The target is an ImmA/IrrE family metallo-endopeptidase, or possibly one domain of it.

Target sequence: MPERDLRIDRRMTYGDLRRYADTLDVTVCSDRLPAGVNGVYDEQTKTIVIDRSLRYTQKRCTLVHELVHWSYFDSSCVGLASTKAETRTRRLTARTLVPGKYLDMLGSEYDGEPALIANELNVTVGVLEDYWRLVYSRSD

Starting nanobody, numbered sequentially along the chain: EVQLVESGGGLVQTGDSLRLSCAASGSIYGISAMAWFRQAPGKQRELVARVKSSGRTNYADFAKVRFTISRDTAKQTVYLQMSSLRPEDTAVYYCAVLSEEQRYWGQGTQVTVSS

In silico complex, binder last:
Amino acid sequence: MPERDLRIDRRMTYGDLRRYADTLDVTVCSDRLPAGVNGVYDEQTKTIVIDRSLRYTQKRCTLVHELVHWSYFDSSCVGLASTKAETRTRRLTARTLVPGKYLDMLGSEYDGEPALIANELNVTVGVLEDYWRLVYSRSD
Amino acid sequence: EVQLVESGGGLVQTGDSLRLSCAASGSIYGISAMAWFRQAPGKQRELVARVKSSGRTNYADFAKVRFTISRDTAKQTVYLQMSSLRPEDTAVYYCAVLSEEQRYWGQGTQVTVSS
């Protein structure tokens, strides 16, 4: 069977990610989702739905998150992913989008301000926080 | 306002063929895929076939041999050719368009296959 590998460059825009997803065995579309739900992945239909009201930075981070679910064959509907699967997905999303090598420089440049660093990296503050907590194993 | 208009359903006998058609009544921005789903009484709606804007197709296992999805990109139209129909294919068939704006659904067309 084909492997479900993801080859995502952290600099890919939301549009780049949509075009990349067109080459994969998954379909990405937009729709209105319930309040508080940014995206969903359905393995049965291999479909990712991104909430249409999100800003592009949010859409970018959300699409990477749902592609990670697709790559792991996660069976999911809104809010249904297991805690372990969701933690893994958040960790991999952050690892993909946050350049750990350059974080010290960015921290120094922006005086440690999370919102400014996240803006420079074109990620949500949540993704940046996930990097600190989940990628560097600082969950303690 | 966009509407999906389905046609081609009906009552047929085991072994017959049917061709379903679905056309959008207005322009849809950013189409990623066009698809057919079906829902039998008491069952969940399930994917039958999907064609992506790239041309790539996907079929449910029950459809791989007997059904063919195709599209006319110039007309925002998708077709489902169904051959060798069986009573278990009896369902309401729904057209869907998956896009950057939203998902669009048709009202459904009944396909009934008698033994």
């Amino acid at each position: 069977m084909p492997e479900r590998d993801l080859r995502i460059d952290r600099r890919m825009t939301y549009g780049d990610l949509r075009r990349y997803a067109d080459t994969l065995d998954v379909t990405v579309c937009s729709d209105r989702l319930p309040a508080g739900v940014n995206g969903v992945y359905d393995e049965q239909t291999k479909t990712i739905v991104i909430d249409r009201s999100l800003r592009y930075t949010q859409k970018r981070c959300t699409l990477v998150h749902e592609l990670v679910h697709w790559s792991y064959f996660d069976s999911s509907c809104v809010g249904l992913a297991s805690t372990k699967a969701e933690t893994r997905t958040r960790r991999l999303t952050a690892r993909t989008l946050v350049p750990g090598k350059y974080l010290d420089m960015l921290g120094s440049e922006y005086d440690g301000e999370p919102a400014l660093i996240a803006n420079e990296l074109n990620v949500t503050v949540g993704v940046l926080e996930d990097y600190w907590r989940l990628v560097y194993s600082r969950s303690d | 306002e966009v509407q999906l208009v389905e046609s081609g359903g009906g009552l047929v006998q085991t072994g017959d063929s049917l061709r379903l058609s679905c056309a959008a009544s207005g322009s849809i921005y950013g189409i990623s895929a066009m698809a057919w789903f079906r829902q039998a009484p008491g069952k969940q709606r399930e994917l039958v076939a999907r064609v992506k804007s790239s041309g790539r197709t996907n079929y449910a296992d029950f459809a791989k041999v007997r059904f063919t999805i195709s599209r006319d990109t110039a007309k925002q139209t998708v077709y489902l050719q169904m051959s060798s129909l069986r009573p278990e294919d009896t369902a309401v068939y729904y057209c869907a368009v998956l896009s950057e704006e939203q998902r669009y659904w048709g009202q459904g067309t009944q396909v009934t296959v008698s033994s």

Every structure and effect described here is computed, and none has been checked by measuring binding.

The first step is R103Q, in the nanobody's CDR3. Arg103 lies against the target's Cys29, Asp31 and Val49, with a salt bridge to Asp31 and a backbone hydrogen bond to Ser30. Predicted affinity rises sharply, and this variant becomes the parent sequence. Gln103 keeps the packing on Cys29 and Asp31 and hydrogen-bonds to Asp31 through both backbone and side chain. The binder's Gln102 loses its bond to target Arg52, while framework residues Phe37 and Leu47 gain contacts with target Thr45 and Gln44. The shorter, neutral side chain may let the nanobody settle in a way that outweighs the lost salt bridge.

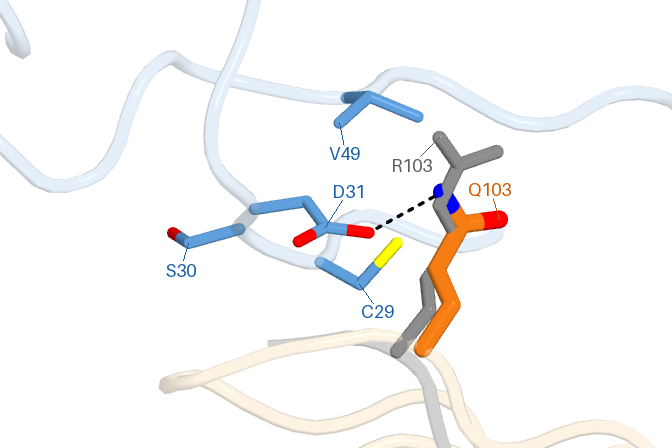
R103Q beside target Cys29, Ser30, Asp31 and Val49, with the old side chain gray, the new one orange and the target's residues blue. Dashes in these pictures mark polar contacts in a single prediction; only those that persist from model to model count as bonds in the text.

The next step combines R50K and S54R in CDR2 with L98R in CDR3. Arg50 forms a salt bridge with target Asp25, packs against Val26 and Thr27, and hydrogen-bonds to Thr27 and the Lys46 backbone. Ser54 hydrogen-bonds to target Asp22, and Leu98 rests on Thr27 and Cys29. The predicted effect is strongly negative, and the model cannot place the variant reliably. Lysine may not reproduce arginine's spread of hydrogen bonds, and a charge at 98 may suit its uncharged neighbors poorly, but the causes cannot be separated.

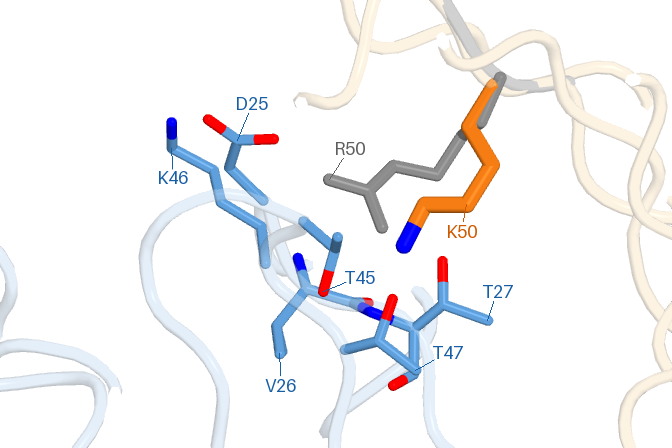
R50K overlaid on the parent's pose, near target Asp25, Thr27 and Lys46.

S54V alone replaces the hydroxyl that bonds to target Asp22. Predicted affinity falls steeply. Valine still touches Asp22 but cannot hydrogen-bond to it, and the nearby binder residues Arg56 and Asn58 lose their packing on the target. A nonpolar branch is probably a poor partner for this carboxylate.

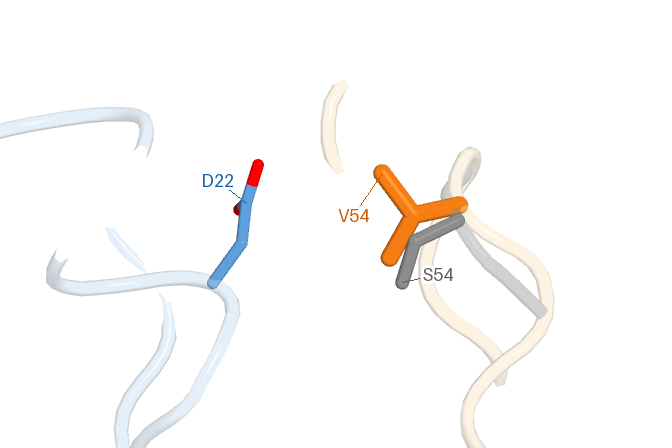
S54V next to target Asp22.

Three CDR3 substitutions follow: S99F, E100D and Q103P. Ser99 and Glu100 bond through their backbones to target Ser30, Glu100 also touches Arg18, and Gln103 holds Asp31. The set is predicted to destabilize the complex severely, with no dependable binding mode. Proline lacks a backbone NH and restricts the chain, so it could disrupt this run of hydrogen bonds, though the other changes may contribute.

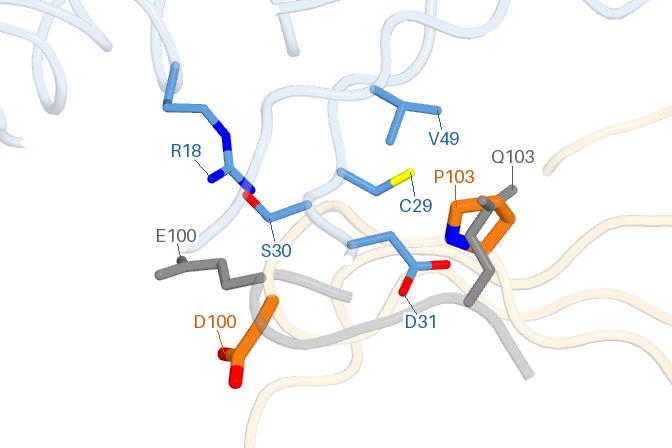
Q103P and E100D superimposed on the parent's pose, with target Arg18, Ser30 and Asp31.

R50W, K52R and S54N come together in CDR2. Arg50 and Ser54 engage target Asp25 and Asp22, while the binder's Lys52 hydrogen-bonds to the backbone of Ala21, Asp22, Leu24 and Val26. Predicted affinity is much lower, and the variant's position on the target is uncertain. Tryptophan cannot form the salt bridge, and arginine's broad tip may not fit where lysine's compact amine sits among carbonyls at the end of a target helix.

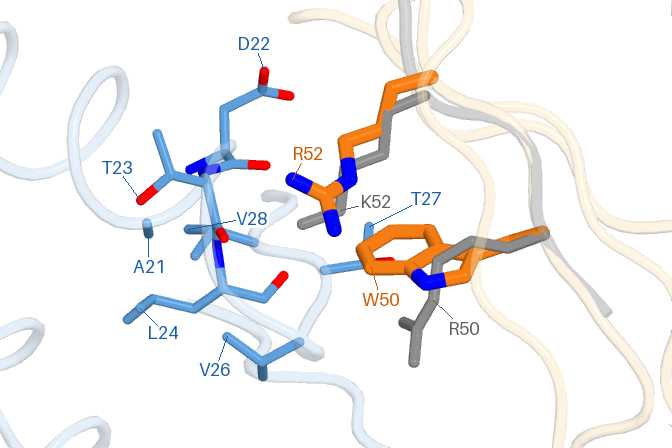
R50W and K52R placed on the parent's pose, near target Ala21, Asp22, Leu24, Val26 and Thr27.

The following step makes S54F, L98F and E101Q. Ser54 bonds to target Asp22, Leu98 covers Thr27 and Cys29, and the Glu101 backbone bonds to target Arg52. The combination is predicted to be highly deleterious. Phe98 extends its packing to Thr47 and Gln101 keeps the backbone bond, but Phe54 only grazes Asp22. The binder's Ser32 also loses its bond to target Arg18, and Leu47 leaves Gln44 and Thr45. Given the valine result, losing the hydroxyl at 54 is a plausible cause.

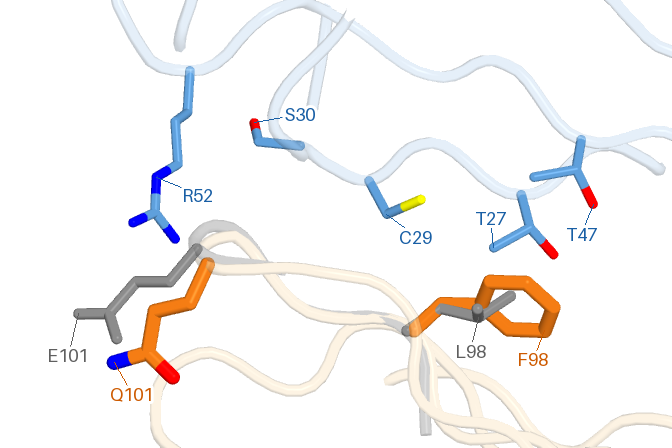
L98F and E101Q with target Thr27, Cys29, Thr47 and Arg52.

N58E changes a CDR2 residue that packs against target Asp25. Predicted affinity drops a long way. Glu58 puts a negative charge close to Asp25, and the binder's Arg50 loses its salt bridge to that residue, despite finding other hydrogen bonds. Repulsion between the carboxylates is the likely reason.

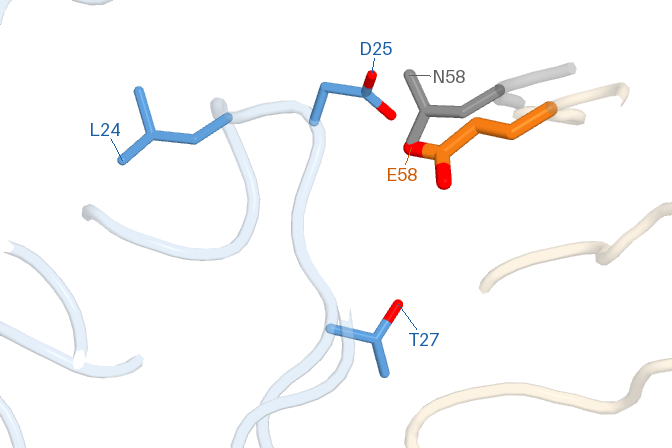
N58E near target Leu24, Asp25 and Thr27.

S54N, now by itself, again replaces the serine bonded to target Asp22. The predicted effect is negative, though milder than with valine. Asn54 bonds to the backbone of Asp22 instead, and the binder's Asn58 loses contact with Asp25. Polarity seems to help here, but serine's small size probably matters too.

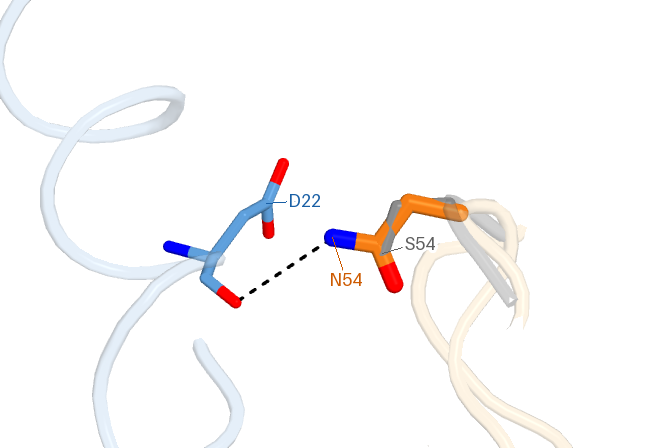
S54N beside target Asp22.

S99G removes the side chain of a CDR3 residue whose backbone pairs with target Ser30. This is predicted to destabilize the complex greatly. Gly99 retains the bond, so the contacts do not explain the result. Glycine's flexibility may make the loop harder to hold in shape.

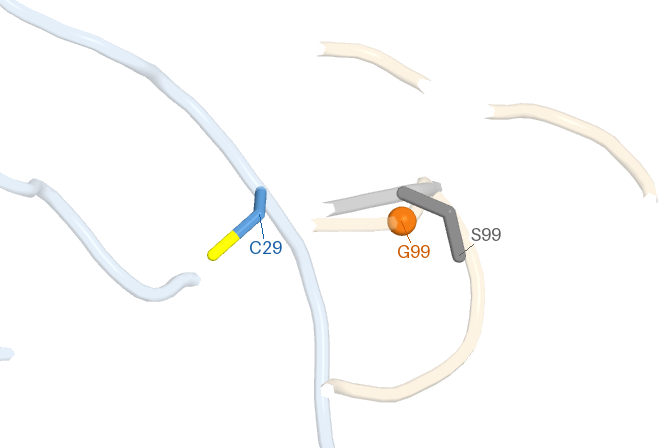
S99G near target Cys29.

R56V alters a CDR2 arginine that bonds to the backbone of target Asp22 and leans on Thr23. Predicted affinity is lower. Val56 makes no lasting contact with the target, and the binder's Ser54 loses its bond to Asp22. Arginine's reach and charge probably help secure this acidic patch.

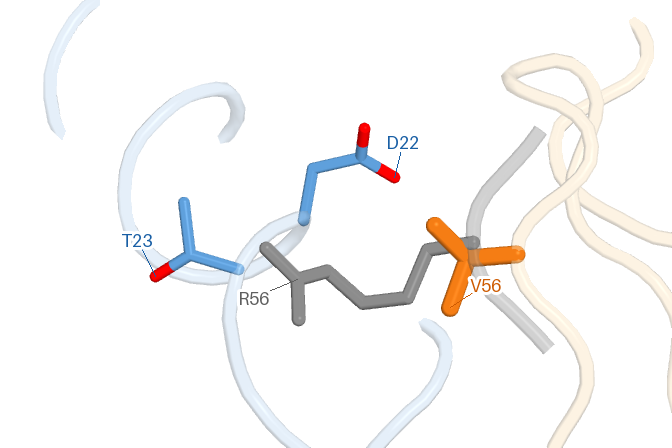
R56V with target Asp22 and Thr23.

S54N, R56F and L98G are then tried together. Ser54 and Arg56 both hold target Asp22, and Leu98 packs on Thr27 and Cys29. The predicted effect is strongly negative, and no trustworthy pose emerges. S54N is already unfavorable alone; removing the charge at 56 and the packing at 98 probably adds to the cost.

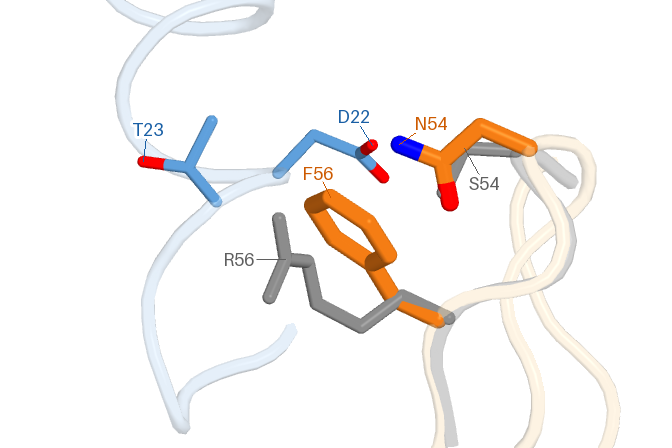
R56F and S54N overlaid on the parent's pose, by target Asp22 and Thr23.

Another step joins R50Q, S99H and E100L. Arg50 spans target Asp25 to Thr27, Ser99 and Glu100 bond to Ser30, and Glu100 lies against Arg18. Predicted affinity falls heavily, with no reliable placement. The substitutions remove a positive charge near Asp25 and a negative one near Arg18, and either loss could matter.

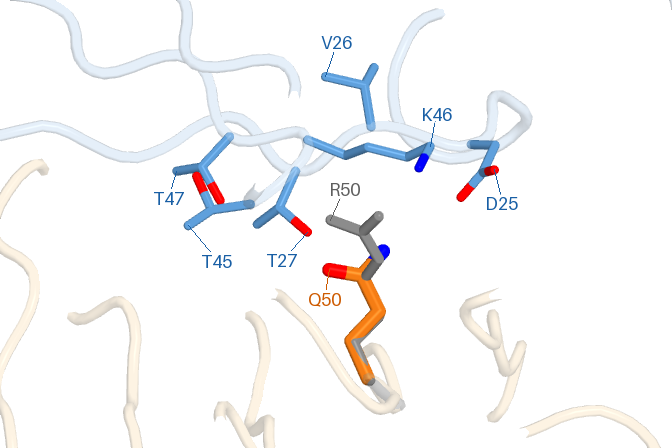
R50Q superimposed on the parent's pose, near target Asp25, Thr27 and Lys46.

S99R, E100L and E101N change consecutive CDR3 residues whose backbones bond to target Ser30 and, for Glu101, Arg52. They are predicted to be very deleterious, and the model finds no convincing arrangement. The loop loses its acidic side chains and gains a basic one, which may be unfavorable near these target arginines, Arg18 and Arg52.

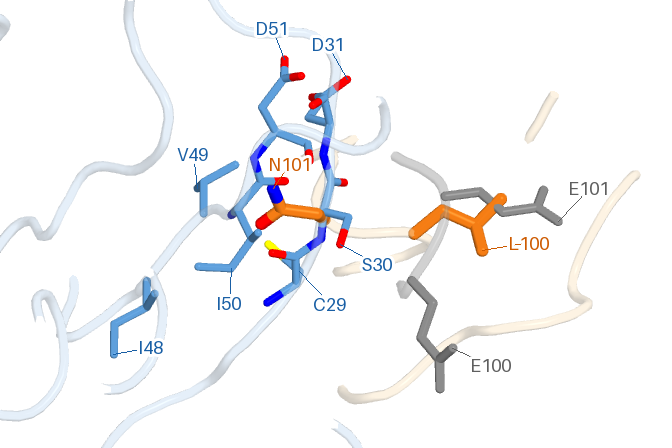
E101N and E100L placed on the parent's pose, with target Cys29, Ser30, Asp31 and Val49 to Asp51.

Q103N shortens the side chain that packs on target Cys29 and Asp31 and hydrogen-bonds to the latter. Predicted affinity is far lower. Asn103 keeps the packing and the backbone bond but loses the side-chain bond to Asp31. With one methylene fewer, the amide apparently falls short.

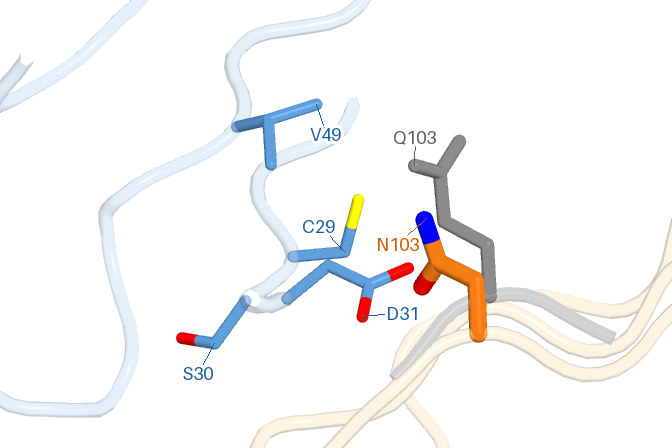
Q103N beside target Cys29, Ser30, Asp31 and Val49.

S32D in CDR1 is combined with L98F and Q102G in CDR3. Ser32 hydrogen-bonds to target Arg18 and the Val28 backbone, Leu98 rests on Thr27 and Cys29, and Gln102 pairs with Ser30 through its backbone. Predicted affinity rises, and the variant becomes the parent sequence. Asp32 forms a salt bridge with Arg18 and touches Cys29, Phe98 reaches Thr47 as well, and Gly102 keeps the backbone bond. The binder's Glu100 gains a side-chain bond to Ser30, while Leu47 and Glu101 lose contacts. Charge pairing and broader packing are plausible reasons, but no substitution is isolated, and L98F also appeared in an unfavorable combination.

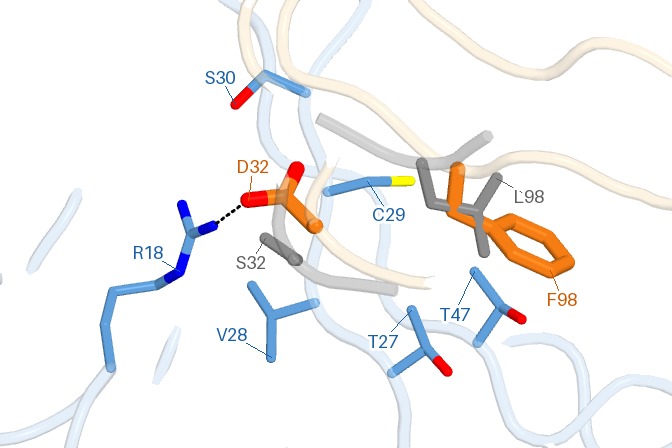
S32D and L98F with target Arg18, Thr27, Cys29 and Thr47.

The best design overall carries S32D, L98F, Q102G and R103Q. Its interface is modelled with confidence, and its predicted affinity is much higher than that of the starting nanobody.

Final sequence: EVQLVESGGGLVQTGDSLRLSCAASGSIYGIDAMAWFRQAPGKQRELVARVKSSGRTNYADFAKVRFTISRDTAKQTVYLQMSSLRPEDTAVYYCAVFSEEGQYWGQGTQVTVSS

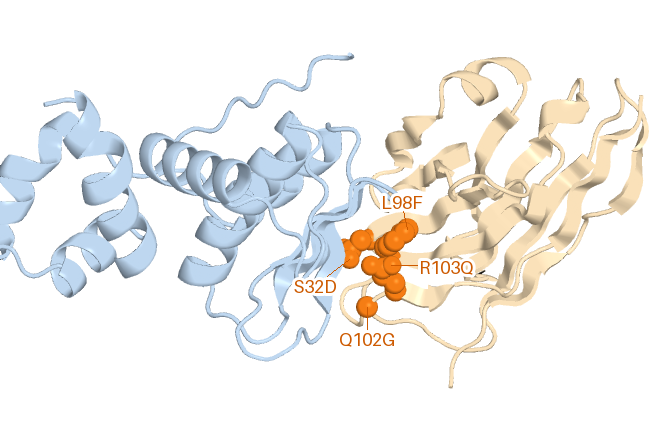
The whole final complex, with the target pale blue, the nanobody pale orange and side chains that differ from the start as orange spheres.

Against this target, the predictions favor a basic, polar CDR2 facing Asp22 and Asp25. Single substitutions support a small hydroxyl at binder position 54, arginine at 56 and no negative charge at 58. Arg50 and Lys52 anchor the same region in the model, although they were changed only in combinations. Along the target strand from Thr27 to Asp31, the predictions favor hydrophobic packing at binder position 98, serine over glycine at 99, and backbone bonds to Ser30. Glutamine at 103 is preferred to both arginine and asparagine, yet it has no steady contact in the final model, so its role may depend on the surrounding loop. Acidic residues at 32 and 100 complement target Arg18 in that model. The changes to avoid are those that strip polar partners from Asp22, bring like charge near Asp25, or risk disturbing the CDR3 backbone.